User: A tyrosine stands out on a loop of dUTP diphosphatase from Eubacteriales, and a 79-residue minibinder is modelled against it.
Target sequence: MKEIEVAVEICREGAKLPEYQNEWDSGMDVCAAEDVIIRPNETVIVPTGLKLAIPPGYEIQVRPRSGITLRTPLRISNSPGTIDAGYRDEVGIIITNTSAETGDSTEYYTVDSLGNKQGIYLIRKGDRIAQLVLQEVPRMRLKVVDSVAGIGTNRGGGFGSTGVNEREAKI
Starting binder: RISLEEFLRVAENLFERAAEQGYRITRVSLGRRELTVYARRGGQQATKRLPTPPRFRDALERLVERLQPRFRFEFVREQ

Structure prediction before any mutation:
Amino acid sequence: MKEIEVAVEICREGAKLPEYQNEWDSGMDVCAAEDVIIRPNETVIVPTGLKLAIPPGYEIQVRPRSGITLRTPLRISNSPGTIDAGYRDEVGIIITNTSAETGDSTEYYTVDSLGNKQGIYLIRKGDRIAQLVLQEVPRMRLKVVDSVAGIGTNRGGGFGSTGVNEREAKI
Amino acid sequence: RISLEEFLRVAENLFERAAEQGYRITRVSLGRRELTVYARRGGQQATKRLPTPPRFRDALERLVERLQPRFRFEFVREQ
Repeated sequence: MKEIEVAVEICREGAKLPEYQNEWDSGMDVCAAEDVIIRPNETVIVPTGLKLAIPPGYEIQVRPRSGITLRTPLRISNSPGTIDAGYRDEVGIIITNTSAETGDSTEYYTVDSLGNKQGIYLIRKGDRIAQLVLQEVPRMRLKVVDSVAGIGTNRGGGFGSTGVNEREAKI
Repeated sequence: RISLEEFLRVAENLFERAAEQGYRITRVSLGRRELTVYARRGGQQATKRLPTPPRFRDALERLVERLQPRFRFEFVREQ
């Protein structure tokens, strides 16, 4: 198995290192470094207490945990989130609570809640709220051409067969 | 649903976090369904609201009373 060293700095007291939960997992589970309240229709950044030095040629993607996504209205808003090789600030997990706003609701739920309960969500310090997936990424070098139609296999159809964009359909 | 212990930890951390960020808490208002914490840092004002389940209101009130001497704020109880 290929392993790539990633330097990590813990920048909050009591923050946990990310971990693979099972031998063949593609991502390490990452924990919240503090308690965070997320109200219905609110987007917040949950701190991890981690700063990373990702080597050139790689990125880390912030991906959701399927159980949280299946059973709660919590979503990682920018999934997959990209942590670039040059990024040196604290890693934050951007989470939206997609619960419907019901005005005066004061009920609190957690990542362990079932049944897609609508209300305020508490992310607790130490909760496993996302996974980090290390990914090798080549850099693009662009070659400007007059047309791509004759390069490789042209599948045709693009957005025209299923899209609603009349401008593209006229091309 | 969260427990009382979890809720009170969140509430107490609200006060401690403000102080760690250099804010002085000036007033805490406990309403029917929320706690509001008012704080200052220099000329800046900040307000934090904590939605409060009715079942936790009495315990939250007692927590705020315990925190009052430590953070030295005005405590206002609303209807």
How do they meet?

Model: That tyrosine, target Y108, touches binder I2, F7, P51 and P53. The binder's first helix covers target I37 and L122, with charged and polar contacts to target E34, D35 and R124. All structures here are computed, as is every verdict on whether binding rises, falls or holds, and nothing is measured.

User: What does R1G + N13S + G31A do to the binder?

Model: It is expected to help. Binder residue 1 gives up its salt bridge to target E107 and its packing on Y109, while S13 only grazes target D35, where asparagine made a hydrogen bond. Position 31, in the first strand, has no steady contact either way. These losses don't explain the gain, but the variant becomes the working design.

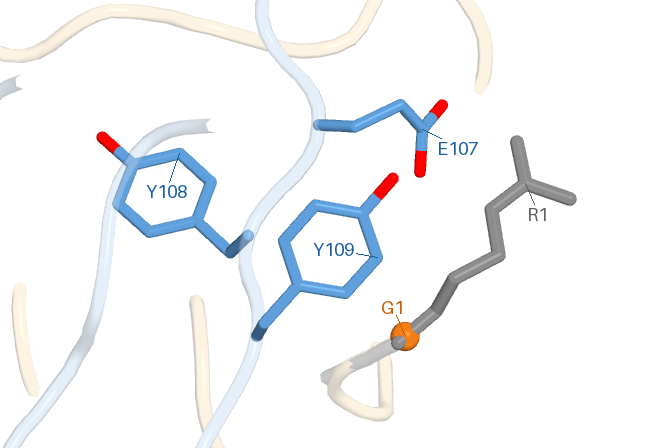
R1G beside target E107, Y108 and Y109, with the old side chain gray, the new one orange and target residues blue. Each close-up shows one of several predicted models, with close polar atoms joined by dashes; the text follows the consensus of the predictions, so the two can differ.

User: And R9H + R33H + R49Y on top of that?

Model: That makes a poorer predicted binder. On the first helix, H9 offers target D35 a hydrogen bond in place of a salt bridge. In the loop, H33 loses the salt bridge to target D104, and Y49 drops a backbone hydrogen bond to target R39. Histidine, shorter and mostly neutral, probably suits these aspartates less than arginine does.

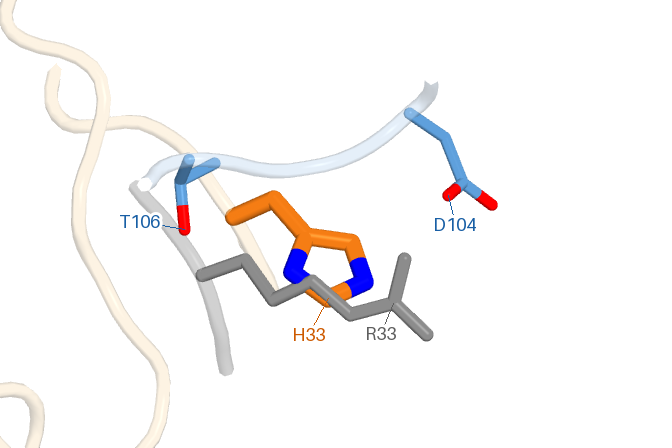
R33H with target D104 and T106.

User: How about E6T + R9I + P51S?

Model: Those are expected to hurt badly, and no reliable bound arrangement emerges. In the working design, E6 and R9 form salt bridges with target R124 and D35, while P51, on the third strand, nestles among target R39, T106, Y108 and I120. Losing the charges, the ring or both could be responsible.

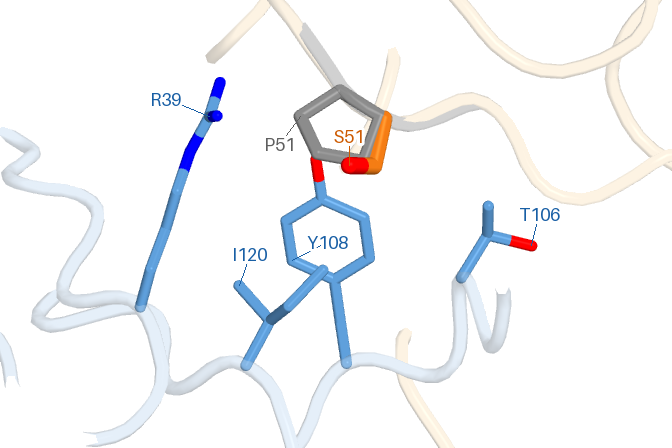
P51S laid onto the earlier pose, with target R39, T106, Y108 and I120.

User: What happens with E6N + P51R?

Model: The variant is a far poorer predicted binder, with no trustworthy placement on the target. Asparagine cannot keep the salt bridge to target R124. Arginine puts a long, positive side chain where proline sat near target R39, so crowding and repulsion are plausible.

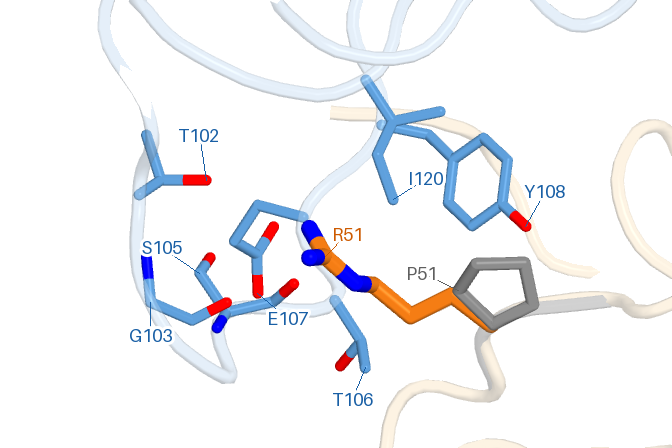
P51R overlaid on the earlier pose, near target T106, E107, Y108 and I120.

User: Along the first helix, what of F7M + R9Q + V10N?

Model: Together they are expected to hurt severely, leaving the binding position uncertain. F7 normally rests on target Y108, and V10 on target D35, I37 and L122. A polar asparagine likely fits that largely hydrophobic patch poorly, but the aromatic ring and the charge facing D35 disappear too.

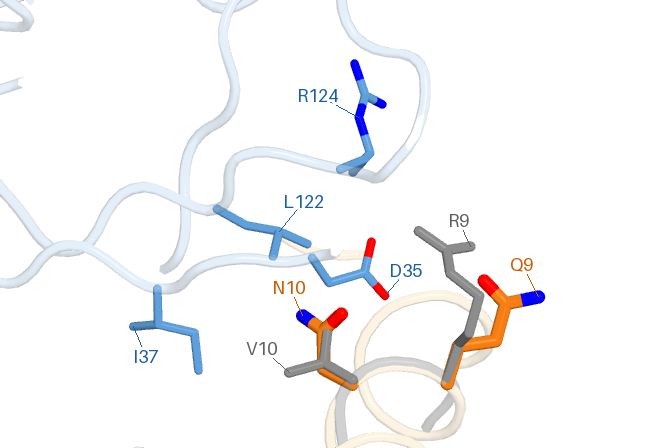
V10N and R9Q superposed on the earlier pose, with target D35, I37, L122 and R124.

User: Where does E6R + R49F land?

Model: It is a poorer predicted binder. R6 lies against target L122 and R124, turning an attraction to R124 into a meeting of like charges. F49 hardly reaches target R39 and loses the backbone hydrogen bond. The binder's own E34 gains a salt bridge to R39, but binder I2, V10 and P51 each shed some packing. The charge reversal is a likely contributor.

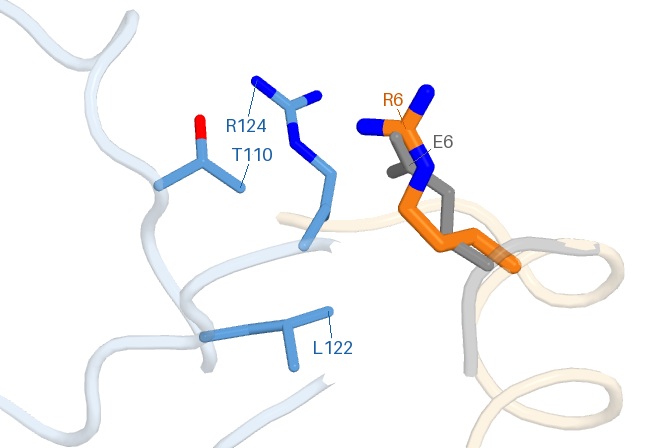
E6R next to target T110, L122 and R124.

User: And R17M + L50E?

Model: This pair is expected to hurt a great deal. M17, on the first helix, lets go of target E34. On the third strand, E50 gains a salt bridge to target R39 and a hydrogen bond to Y108, which leucine only brushed, yet binder P51 stops packing on Y108. A charge close to target I37 may cost more than the new bonds return.

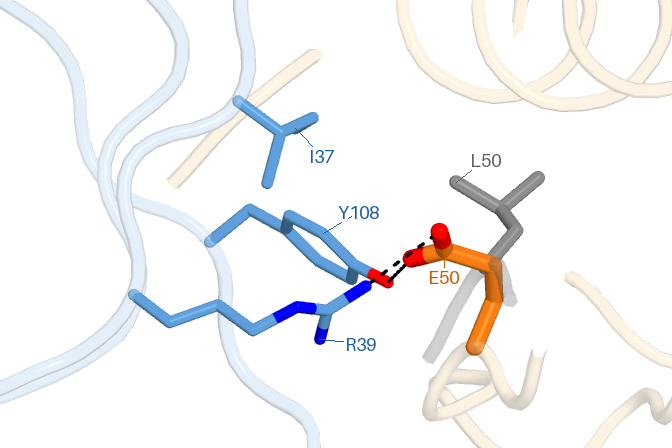
L50E among target I37, R39 and Y108.

User: What do the predictions make of R17K + P53Q?

Model: A much poorer predicted binder results. K17 keeps the salt bridge to target E34 and adds a hydrogen bond to the D35 backbone. Q53 bonds to the backbone of target T106 but abandons proline's packing on Y108, and binder R55 loses its salt bridge to target E107. Since lysine preserves the charge pairing, suspicion falls on the loop, which proline may hold in shape.

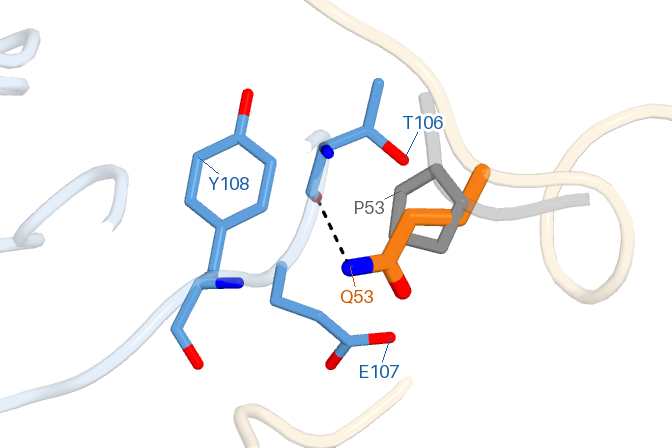
P53Q with target T106, E107 and Y108.

User: How does L14Q + L50I fare?

Model: It is expected to help, and becomes the working design. Q14, on the first helix, hydrogen-bonds to the backbone of target D35, where leucine had no steady contact. I50 packs on target I37, and its branched shape generally suits a strand. Binder S13 now bonds to D35 and E6 reaches target L122, although P51 leaves target T106. Either replacement could carry the gain.

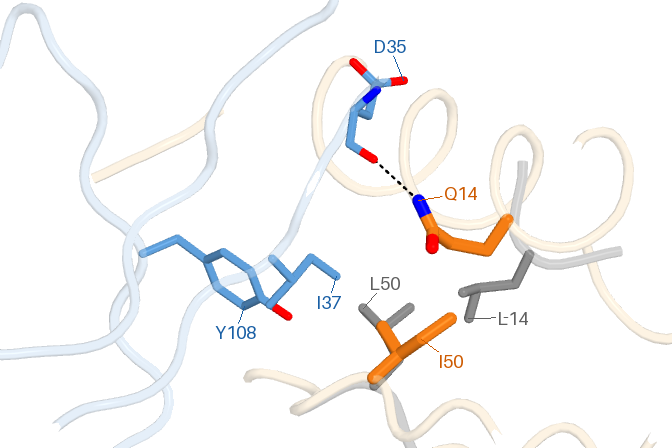
L50I and L14Q with target D35, I37 and Y108.

User: What about T26E + Q79N?

Model: Predicted binding is essentially unchanged. Neither the first-strand position nor the binder's last residue has a steady target contact, before or after. The working design stays as it is.

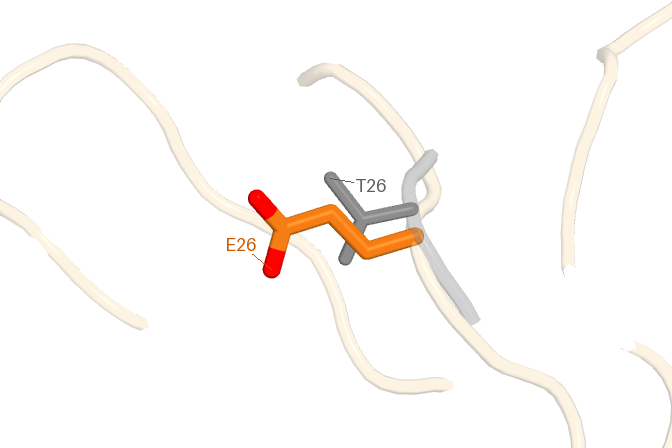
T26E, with no target residue near enough to draw.

User: And R9N + P51L?

Model: They are expected to hurt considerably. N9 scarcely touches target D35, so the salt bridge goes. L51 keeps the backbone hydrogen bond to target Y108 and packs on T106, Y108 and I120, but leaves R39. Binder Q14 also loses its bond to D35. Hydrophobic character alone may not replace proline's shape, though the missing arginine could matter as much.

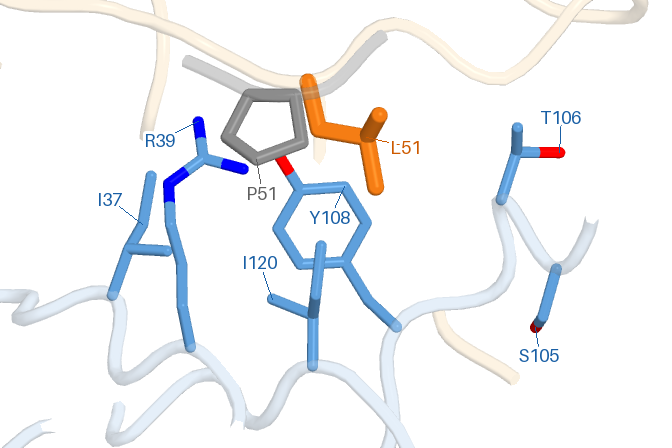
P51L surrounded by target I37, R39, T106, Y108 and I120.

User: What comes of I50F + P51W + T52Y?

Model: The outcome is a far poorer predicted binder. F50 loses target I37, and W51 no longer packs on target R39 or Y108, despite keeping the backbone bond. Y52 adds a backbone hydrogen bond to target T106, but binder S13 and Q14 both lose their bonds to target D35. The bulky rings probably disturb how strand and helix sit together on the target.

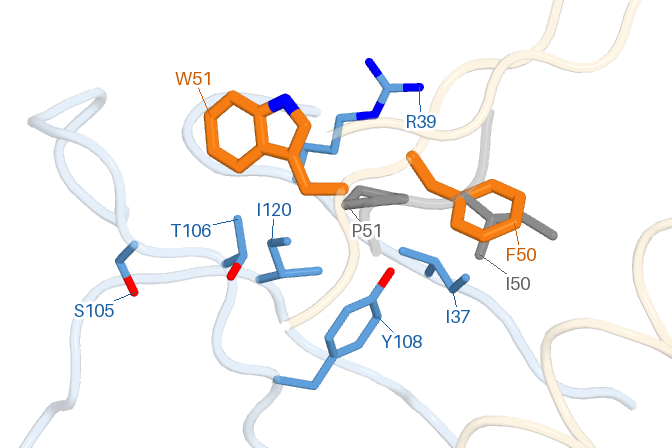
P51W and I50F facing target I37, R39, T106, Y108 and I120.

User: How does R17T + Q45P + K48R compare?

Model: It is a better predicted binder and takes over as the working design. T17 still packs on target E34 but cannot form a salt bridge. R48, on the third strand, supplies one where lysine had no steady contact, and binder Q21 adds a hydrogen bond to E34. Position 45 stays out of contact. The shorter threonine may leave room for these new partners, though no single replacement can be credited.

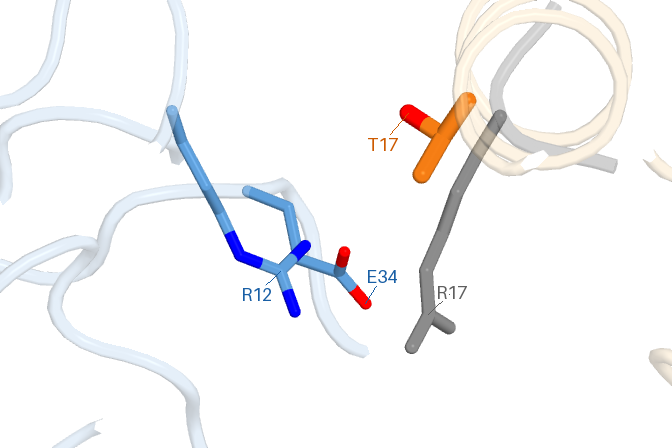
R17T near target R12 and E34.

User: And T17N + A46R + T47I?

Model: These are expected to make little difference, so the working design stands. N17 packs on target E34 as threonine did, and position 47 remains out of contact. R46 forms a salt bridge to E34 while binder R48 and Q21 lose their bonds to it. It looks like one arginine standing in for another.

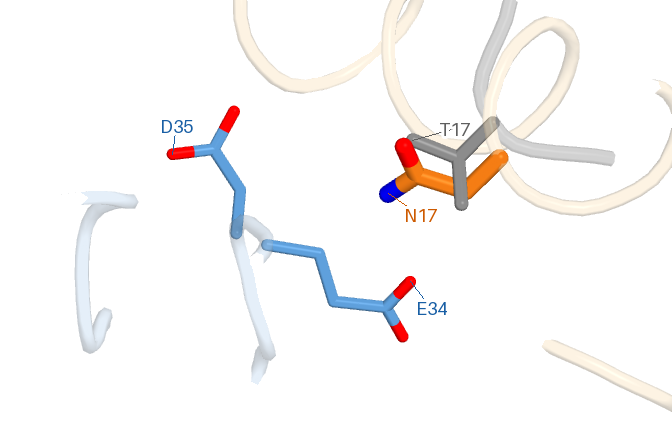
T17N alongside target E34 and D35.

User: What is the verdict on R33Y + R49G + P51K?

Model: The set is expected to hurt greatly. Y33 loses the hold on target D104. G49 removes a like charge near target R39 and makes a backbone bond to it, while K51 keeps Y108 and I120 but leaves R39. Binder S13, Q14 and Q21 lose their hydrogen bonds to target D35 and E34, suggesting that the disturbance spreads to the helix.

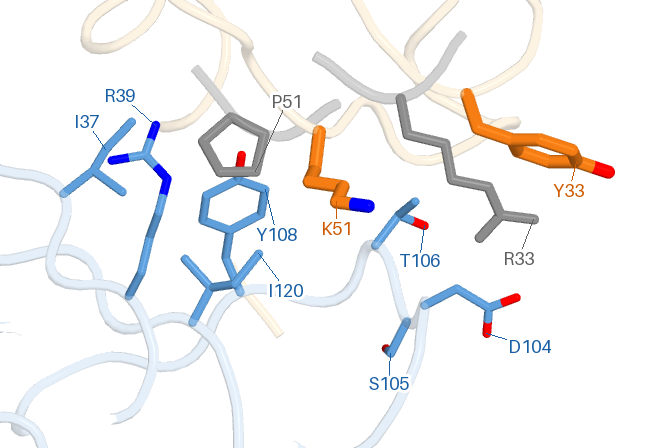
P51K and R33Y with target R39, D104, T106, Y108 and I120.

User: And R9Y + P51K?

Model: That is a much poorer predicted binder, with no dependable docked structure. Tyrosine cannot reproduce the salt bridge to target D35, and lysine brings length and positive charge to proline's place beside target R39. Their separate effects are unknown.

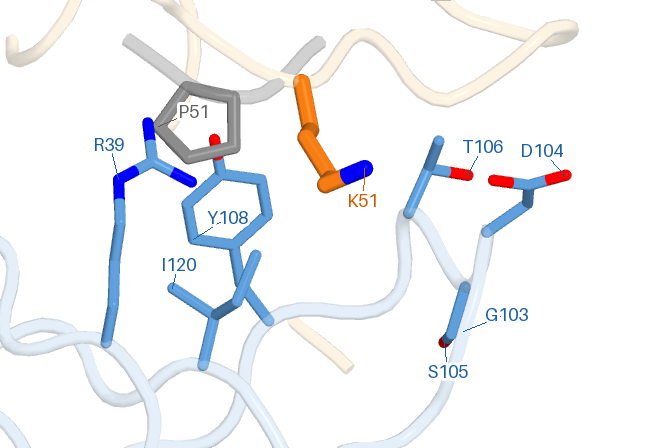
P51K placed on the earlier pose, among target R39, T106, Y108 and I120.

User: How does V10F + Q14R + P51M turn out?

Model: It is expected to hurt heavily. F10 touches the same target residues as valine, R14 keeps the bond to the D35 backbone, and M51 leaves target R39 while spreading over S105, T106 and E107. However, binder Q21 and R48 lose target E34, and binder R33 stops packing on target D104. The larger side chains may preserve local contacts while spoiling the wider fit.

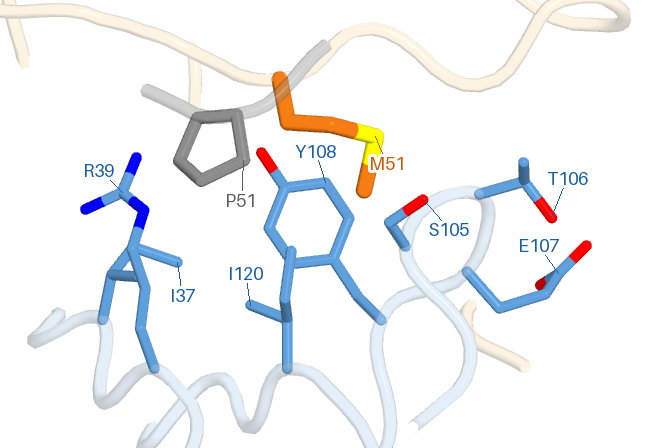
P51M with target R39, S105, T106, E107, Y108 and I120.

User: What about E6A + F7L + R48E?

Model: The variant is a far poorer predicted binder and cannot be placed with confidence. A6 lacks the charge that paired with target R124, and L7 lacks the ring that lay on target Y108. E48 would set a negative charge against target E34. Any of these could contribute.

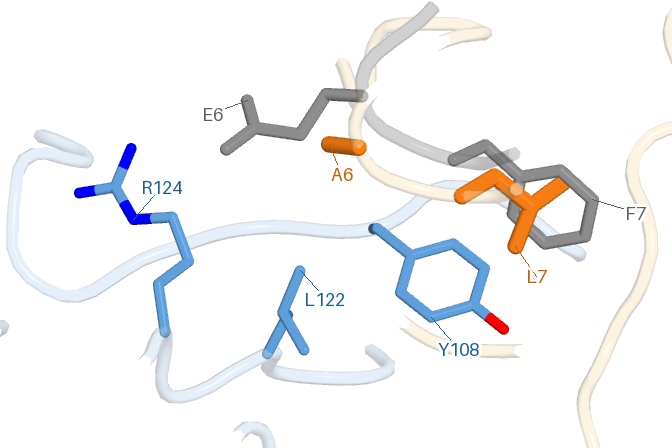
F7L and E6A mapped onto the earlier pose, with target Y108, L122 and R124.

User: Which design comes out best overall?

Model: The one carrying R1G + N13S + L14Q + R17T + G31A + Q45P + K48R + L50I. It is a far better predicted binder than the start, with a confidently modelled interface, though real binding is unknown.
Final sequence: GISLEEFLRVAESQFETAAEQGYRITRVSLARRELTVYARRGGQPATRRIPTPPRFRDALERLVERLQPRFRFEFVREQ

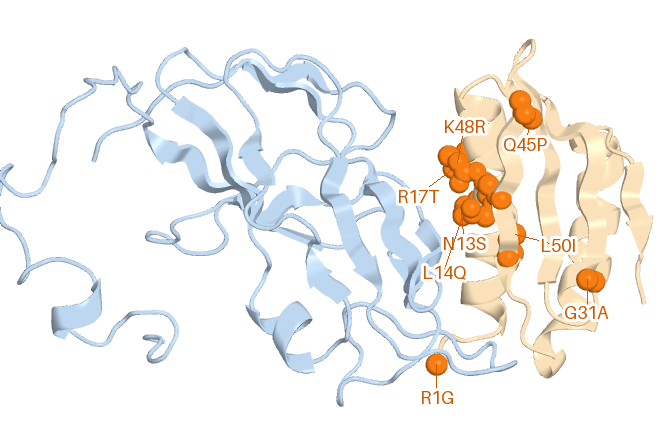
The whole final complex, with the target pale blue, the binder pale orange and side chains that differ from the start as orange spheres.

User: So what does this target want from a binder?

Model: The predictions favor close nonpolar packing at the centre. Binder I2, F7, P51 and P53 surround target Y108, while V10 and I50 cover target I37, with I2 and V10 also on L122. Every variant replacing P51 is a far poorer predicted binder, though each carries other replacements too.

Around that centre they favor complementary charges: binder E6 for target R124, R9 for D35, R55 for E107, and an arginine at 48 or 46 for E34. Binder R33 holds target D104, and neutral polar S13, Q14 and Q21 bond to target D35 and E34, with a modest side chain at 17.

They argue against replacing either interface proline, putting bulky rings or charges at 50 and 51, and removing or reversing the charges at 6 and 9. Extra bonds that disturb the packing on target Y108 are not expected to pay. Because the replacements come in groups, these preferences remain inferences.